The target was a DUF7344 domain-containing protein from Halobacteria.

Target sequence: MADDRFYRALASSHRRRLLYYLLDHEETTVEELASVLSGWEATTAGTMYETEDRSALRLRLLHSHLPQLAETGLITYDSNAGTVRLEPLHPRVTHVIQQSVEAERPEGLG

Starting binder: MSLKELLIKIVERIIKKIEKEAKEEKEGEIDIYYEDVDLSPEQAKKIGKSVLKALKEEDEDNLEKAIDIVFFWLGIFGLPKYAKKLKKAVKKAN

A model of the two together, with the target as the first chain:
């Protein structure tokens, strides 16, 4: 797996959160991912308004995030079943995913 | 029970759980759920009140966003029974 592709996969908050969710939910659906990411964004923003809707997130998953993650070999996306599965990862990769989400946290003054 | 009634119950239960955990913690140490997703008790209560208000106003767009927020919260607070109930209620409402 190329280092550039792995770094690119972690450059988007949506892709980091998607991978983080899959660590505990090895297989899920595109619909569930869209819902989780929408709810995560609204919760972090502290408002249910002016954040990206589930339908918009679903389109970004289908056209951008899932293809990019599948290219890295981190996930398998079955477009017929609408399912997304996390591939087996080395523990170091799992740790990097976890740390990348924790690094999003605004520390103190943000 | 209607979808709206279920969402209200879940939000209220989670807010009570957050308040209880914050009191037991005392010293600003956040349990692993808060640290992992950067969710403070104050922020959770703020968005929760907004969700409850929106559900009472019967706005269809707010309902979809409320479902997403609640579903995410059920994941971070480890409440799979409620997650299953919510999935069922959403299917029936469609």

All structures and outcomes here were predicted computationally, and none has been tested by experiment.

## Mutant 1: E35D+F72V

In the starting binder, Glu35 made a backbone hydrogen bond to target Arg105, and Phe72 lay against target Gly39, Trp40 and Thr43. The mutant was predicted to bind far worse and could not be placed reliably on the target. Valine probably could not fill the space that a phenyl ring covered over the target's glycine, although either substitution may have been responsible.

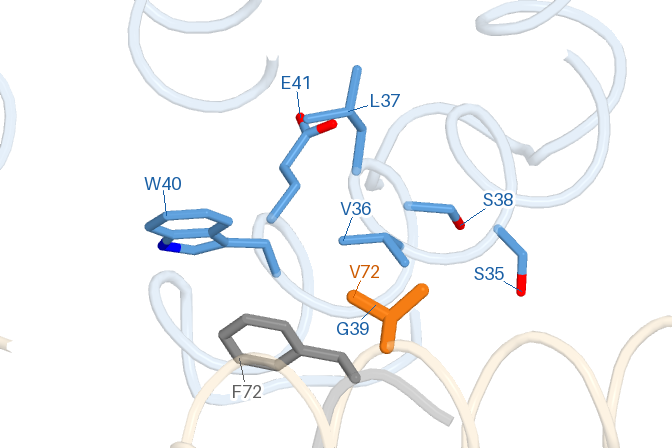
F72V laid onto the parent's pose near target Gly39 and Trp40, with the old side chain gray, the new one orange and target residues blue. Throughout, dashed lines are the polar contacts of just the one model drawn; the text goes by what most predictions agree on, which may be fewer bonds.

## Mutant 2: D68N

Asp68, in binder helix 4, hydrogen-bonded to target Ser35 and Ser38 and formed a salt bridge with target Arg54. Predicted affinity decreased sharply with asparagine, and no dependable binding mode emerged. Asparagine is about the same size but neutral, which suggests that this site needed the carboxylate to pair with the arginine and accept the serines' hydrogen bonds.

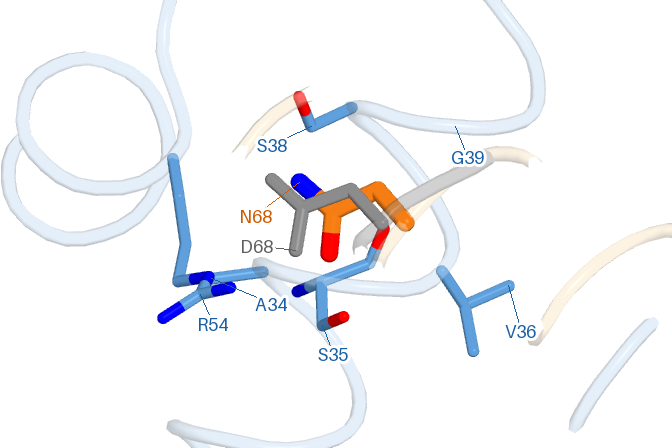
D68N overlaid on the parent's pose beside target Ser35, Ser38 and Arg54.

## Mutant 3: E35D+K46R

Binder Glu35 had its backbone bond to target Arg105, while Lys46 in binder helix 3 only grazed target Gly46. This pair gave a much poorer predicted binder, whose position on the target was uncertain. The contacts did not explain why such conservative changes cost so much. Suspicion fell on E35D, shared with mutant 1, but it was never tested alone.

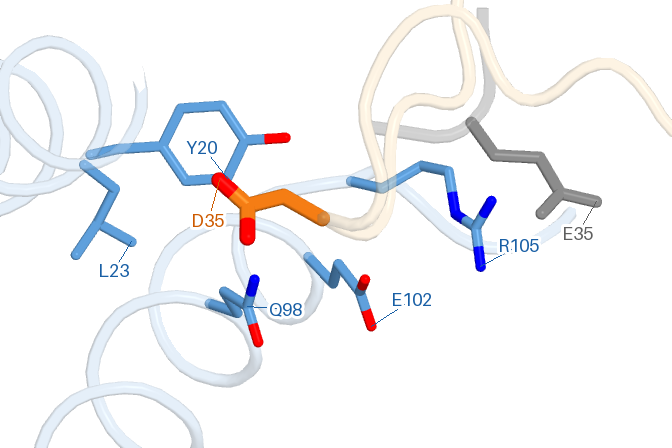
E35D on the parent's pose, with target Tyr20, Glu102 and Arg105.

## Mutant 4: Y82L

Tyr82, in binder helix 5, had no consistent contact with the target. With leucine there, the modelled interaction got stronger, and this mutant became the parent sequence. Leu82 made no lasting contact either, and binder Asp38 stopped packing against target Arg105. The interface offered no explanation, though an effect on the binder's own fold was possible.

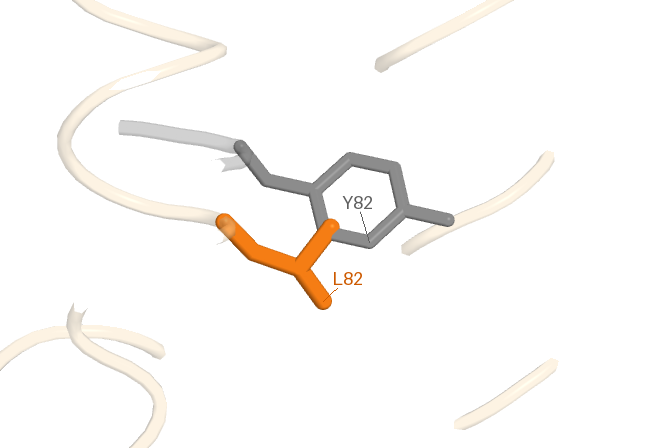
Y82L, with no target residue near enough to be drawn.

## Mutant 5: D36R

Asp36, in binder helix 2, hydrogen-bonded to target Tyr20. The substitution was predicted to weaken binding and was set aside. Arg36 only skimmed target Tyr20, Val101 and Glu102, while binder Asp38 gained packing and a salt bridge with target Arg105. In this background, the lost hydrogen bond may have outweighed those gains.

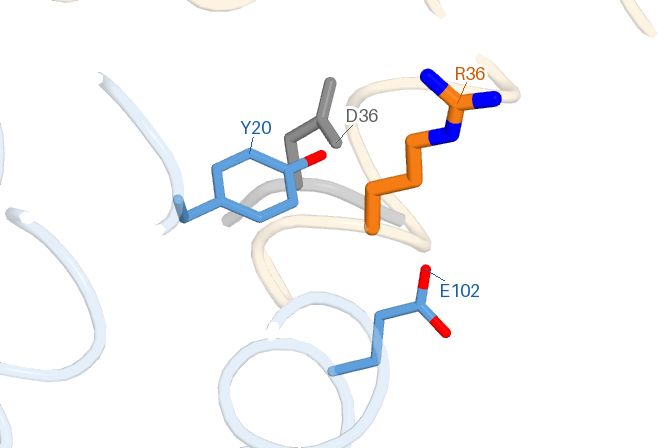
D36R beside target Tyr20 and Glu102.

## Mutant 6: V37I+D68N

Binder Val37 made no persistent target contact in this parent, whereas Asp68 still engaged target Ser35, Ser38 and Arg54. The modelled interaction got much weaker, leaving no trustworthy pose. D68N had done the same alone, so the missing charge was the likely cause, and little could be learned about V37I.

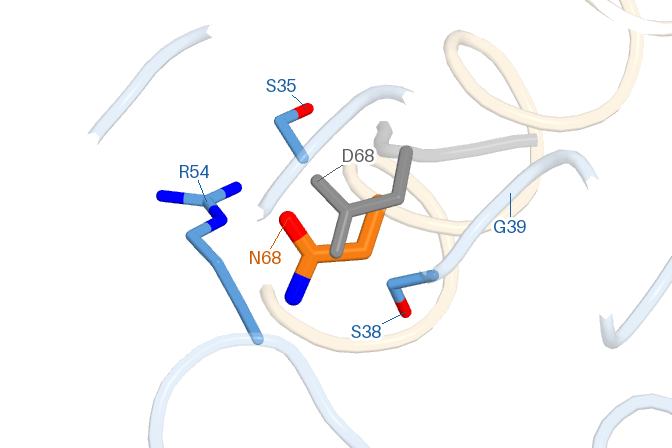
D68N superimposed on the parent's pose near target Ser35, Ser38 and Arg54.

## Mutant 7: L39I+N62L+G78K

On the binder, loop residue Leu39 rested on target Thr43, Asn62 in helix 4 brushed target Met48 and Tyr49, and loop residue Gly78 had no regular partner. Predicted affinity increased, and all three substitutions entered the parent sequence.

Ile39 reached target Thr44 as well as Thr43, Leu62 packed against target Met48 and Tyr49, and Lys78 formed a salt bridge with target Asp24. Binder Asp38 and Gln43 also gained hydrogen bonds to the backbones of target Arg105 and Thr44, respectively. Better nonpolar coverage and a new charge pair could both have helped, but their contributions could not be separated.

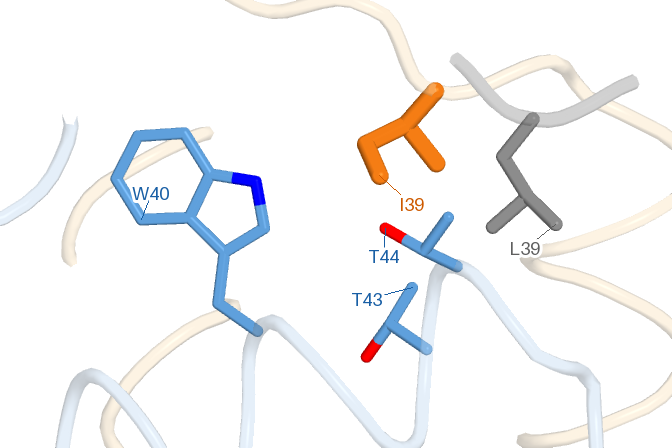
L39I next to target Trp40, Thr43 and Thr44.

## Mutant 8: V37N+E64I

Binder Val37 now sat against target Tyr20 and Trp40, and binder Glu64 lay along target Arg54. The result was a far poorer predicted binder. Asn37 kept only a faint contact with target Trp40, as did Ile64 with target Arg54, and binder Asp38 lost its bond to the target backbone. Putting a polar amide against aromatic rings and removing an acid beside an arginine were both plausible costs.

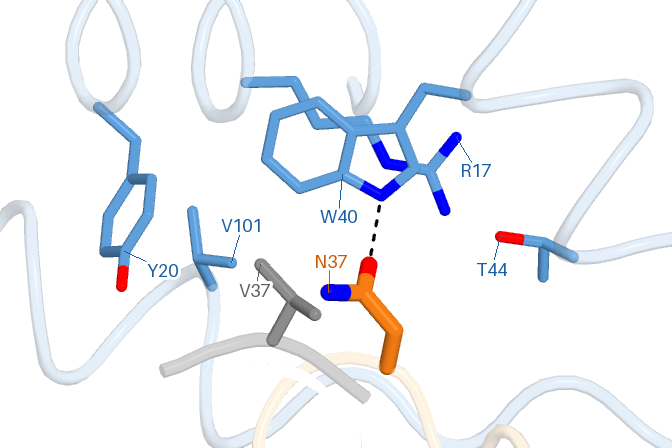
V37N near target Tyr20, Trp40 and Val101.

## Mutant 9: I69Y+F71V

In binder helix 4, Ile69 contacted target Ala42 and Met48, while Phe71 covered target Glu32 and Val36. Together the substitutions were predicted to weaken binding greatly. Tyr69 was left loosely touching target Gly39 and Thr43, Val71 met target Ser35, and binder Ala54 came away from target Met48. Tyrosine may have been too bulky for the isoleucine's place, though F71V could have contributed.

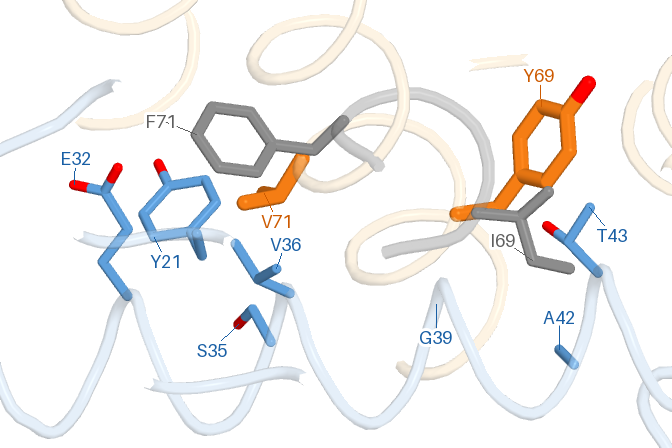
I69Y+F71V with target Glu32, Ser35, Val36, Gly39, Ala42 and Thr43.

## Mutant 10: I47T+F72P

Ile47 in binder helix 3 leaned on target Thr43, Gly46 and Thr47, and binder Phe72 on target Gly39, Trp40 and Thr43. Predicted affinity decreased steeply, and the complex had no well-defined arrangement. Proline removed the aromatic ring and probably disrupted helix 4, since it cannot donate a backbone hydrogen bond. The more polar Thr47 may have added to the loss.

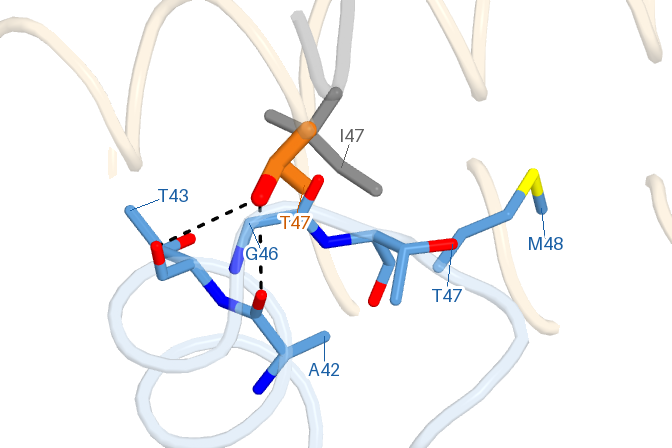
I47T near target Thr43, Gly46 and Thr47.

## Mutant 11: I47R+D59H+E64R

Binder Ile47 contacted target Thr43, Gly46 and Thr47, binder Asp59 just reached target Tyr49 from a loop, and binder Glu64 flanked target Arg54. This mutant was predicted to bind much worse.

Arg47 hydrogen-bonded to the backbone of target Ala42, Ala45 and Gly46, and His59 found no stable partner. Arg64 bonded to target Ser35 but brought its positive charge close to target Arg54. That repulsion, along with lost packing against target Met48 and Glu104, may have cost more than the new hydrogen bonds supplied.

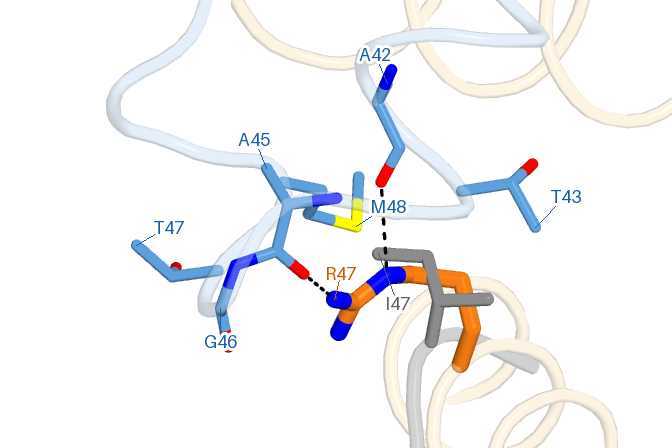
I47R alongside target Ala42, Ala45 and Gly46.

## Mutant 12: D38Q+F71T

Binder loop residue Asp38 touched target Glu104 and held target Arg105 through a salt bridge and a bond to its backbone. Binder Phe71 lay over target Glu32 and Val36. The pair was predicted to strengthen binding and was carried into the parent sequence.

Gln38 simply packed against target Arg105, and Thr71 lightly touched target Ser35 and Val36. Elsewhere, binder Asp36, Ile47 and Asp68 gained packing with target Gln98, Ala42 and Arg54, respectively, while binder Ile39 lost target Thr44. Both substituted positions gave up contacts, so the benefit may have come from the binder settling differently.

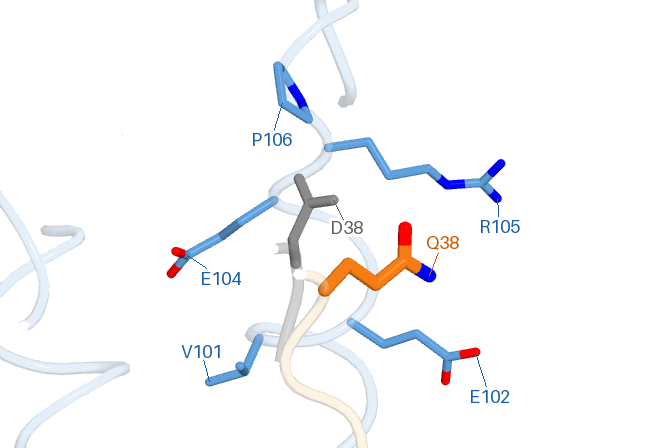
D38Q with target Glu102, Glu104 and Arg105.

## Mutant 13: E64K+D68I

Binder Glu64 and Asp68 both met target Arg54, with Asp68 also bonding to target Ser35 and Ser38. The modelled interaction became far weaker, with no convincing placement of the binder. Isoleucine's side chain can form none of those polar bonds, and lysine would probably repel the arginine.

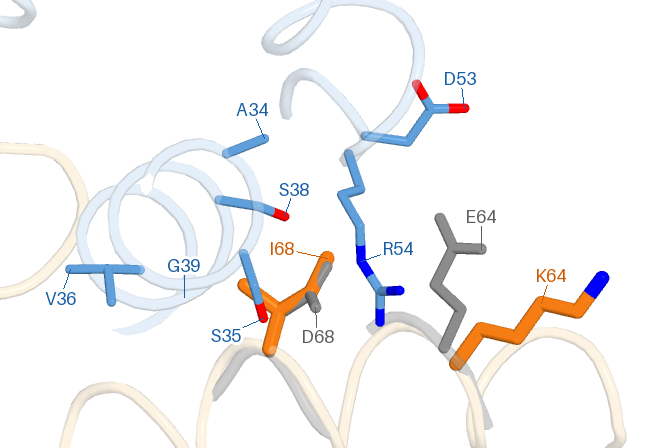
E64K+D68I laid over the parent's pose by target Ser35, Ser38 and Arg54.

## Mutant 14: D36R+I47V

Binder Asp36 now packed against target Tyr20 and Gln98, close to the like charge of target Glu102. Binder Ile47 spanned target Ala42, Thr43, Gly46, Thr47 and Met48. The mutant was a better predicted binder and took over as the parent sequence.

Arg36 rested against target Glu102, and Val47 retained target Thr43, Gly46 and Thr47. Binder Val37 and Ile39 picked up target Val101 and Thr44, respectively. Unlike in mutant 5, Asp36 had no hydrogen bond to lose, so relief of charge repulsion may have dominated. Alternatively, I47V may have supplied the gain.

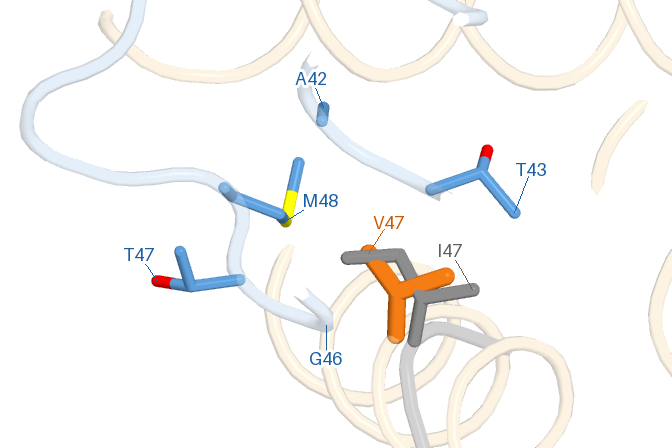
I47V against target Thr43, Gly46 and Thr47.

## Mutant 15: I69T+F72L

Binder Ile69 sat on target Ala42 and Met48, and binder Phe72 stretched across target Val36, Gly39, Trp40 and Thr43. A large decrease in predicted affinity followed. Thr69 made only glancing contacts, and Leu72 kept target Gly39 and Trp40 but lost the rest. The smaller side chains probably left the middle of the interface underfilled.

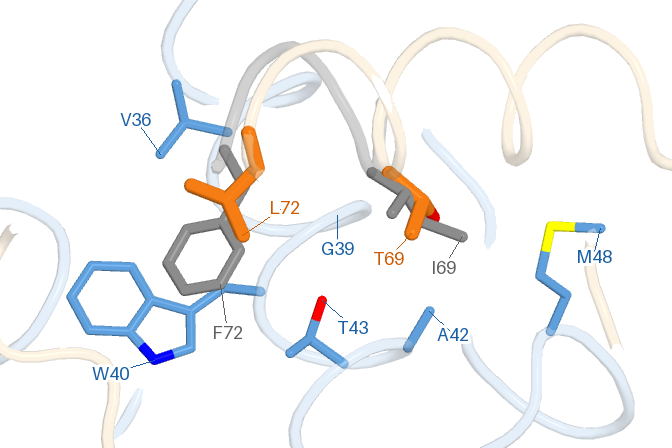
I69T+F72L facing target Gly39, Trp40, Ala42 and Met48.

## Mutant 16: K65L+G75I

In binder helix 4, Lys65 hydrogen-bonded to target Ser38, Thr51 and the Glu52 backbone while lying against target Met48. Binder Gly75 scarcely reached target Tyr21 and His25. The mutant was predicted to bind worse. Leu65 kept only the Met48 contact, and Ile75 packed against target Tyr21 and Val36. That added packing apparently did not repay the lost hydrogen bonds.

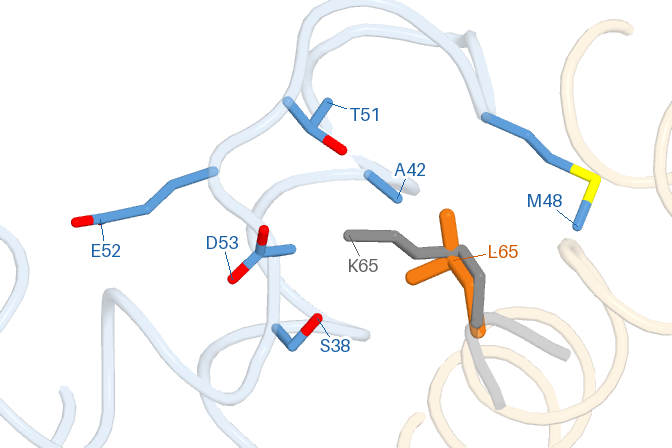
K65L among target Ser38, Met48, Thr51 and Glu52.

## Mutant 17: K65E

Here binder Lys65, with its bonds to target Ser38, Thr51 and Glu52, was changed alone. The modelled interaction got weaker. Glu65 made none of those bonds and hardly touched target Met48, although binder Glu64 gained a salt bridge with target Arg54. The site probably needed a long hydrogen-bond donor, which neither glutamate nor leucine provided.

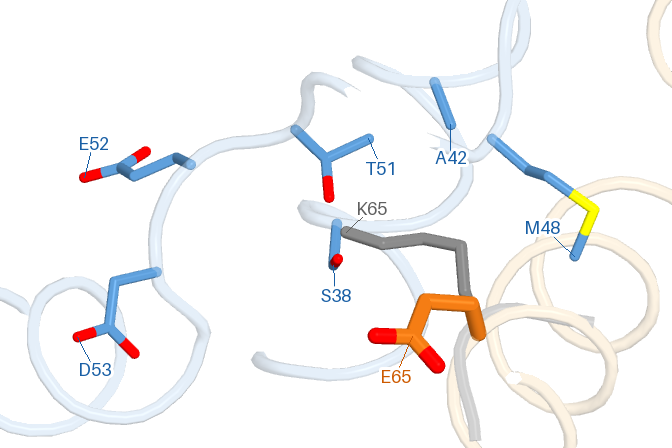
K65E near target Ser38, Met48, Thr51 and Glu52.

## Mutant 18: I67L

Ile67, in binder helix 4, made marginal contact with target Arg54. Predicted affinity decreased, so the parent sequence was retained. Leu67 touched the same arginine just as lightly, and the contacts gave no reason for the loss.

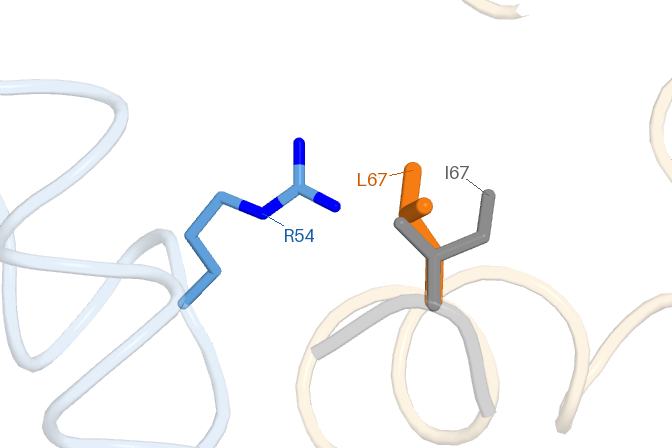
I67L beside target Arg54.

## What the predictions favor

The best design was mutant 14, carrying D36R+D38Q+L39I+I47V+N62L+F71T+G78K+Y82L. It was predicted to bind far better than the starting binder, and its interface was modelled with confidence.

Final binder: MSLKELLIKIVERIIKKIEKEAKEEKEGEIDIYYERVQISPEQAKKVGKSVLKALKEEDEDLLEKAIDIVTFWLGIFKLPKLAKKLKKAVKKAN

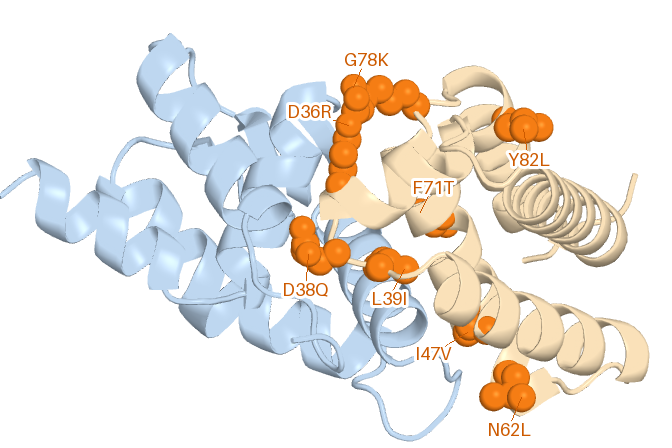
The final complex, with the target pale blue, the binder pale orange and side chains that differ from the start as orange spheres.

The predictions favor an interface built on binder helix 4. The clearest requirements are an aspartate at 68 for target Ser35, Ser38 and Arg54, and a lysine at 65 for target Ser38, Thr51 and the Glu52 backbone. Combined substitutions also support an aromatic ring at binder position 72 over target Gly39 and Trp40, and an isoleucine at 69 against target Ala42 and Met48.

Around that core, the favored binder has aliphatic side chains at 37, 39, 47 and 62, covering target Tyr20, Trp40 and the stretch from Thr43 to Tyr49. It places lysines at 78 and 87 opposite target Asp24 and Glu32, though these outer positions were never tested singly. Binder position 71 does not need a ring, and arginine at 36 was favored only alongside other changes.

The changes to avoid, on these predictions, are neutralizing binder Asp68, removing the donor at 65, putting positive charge beside target Arg54, introducing proline into helix 4, and swapping the binder's nonpolar residues at 37, 47, 69 and 72 for polar or poorly fitting ones.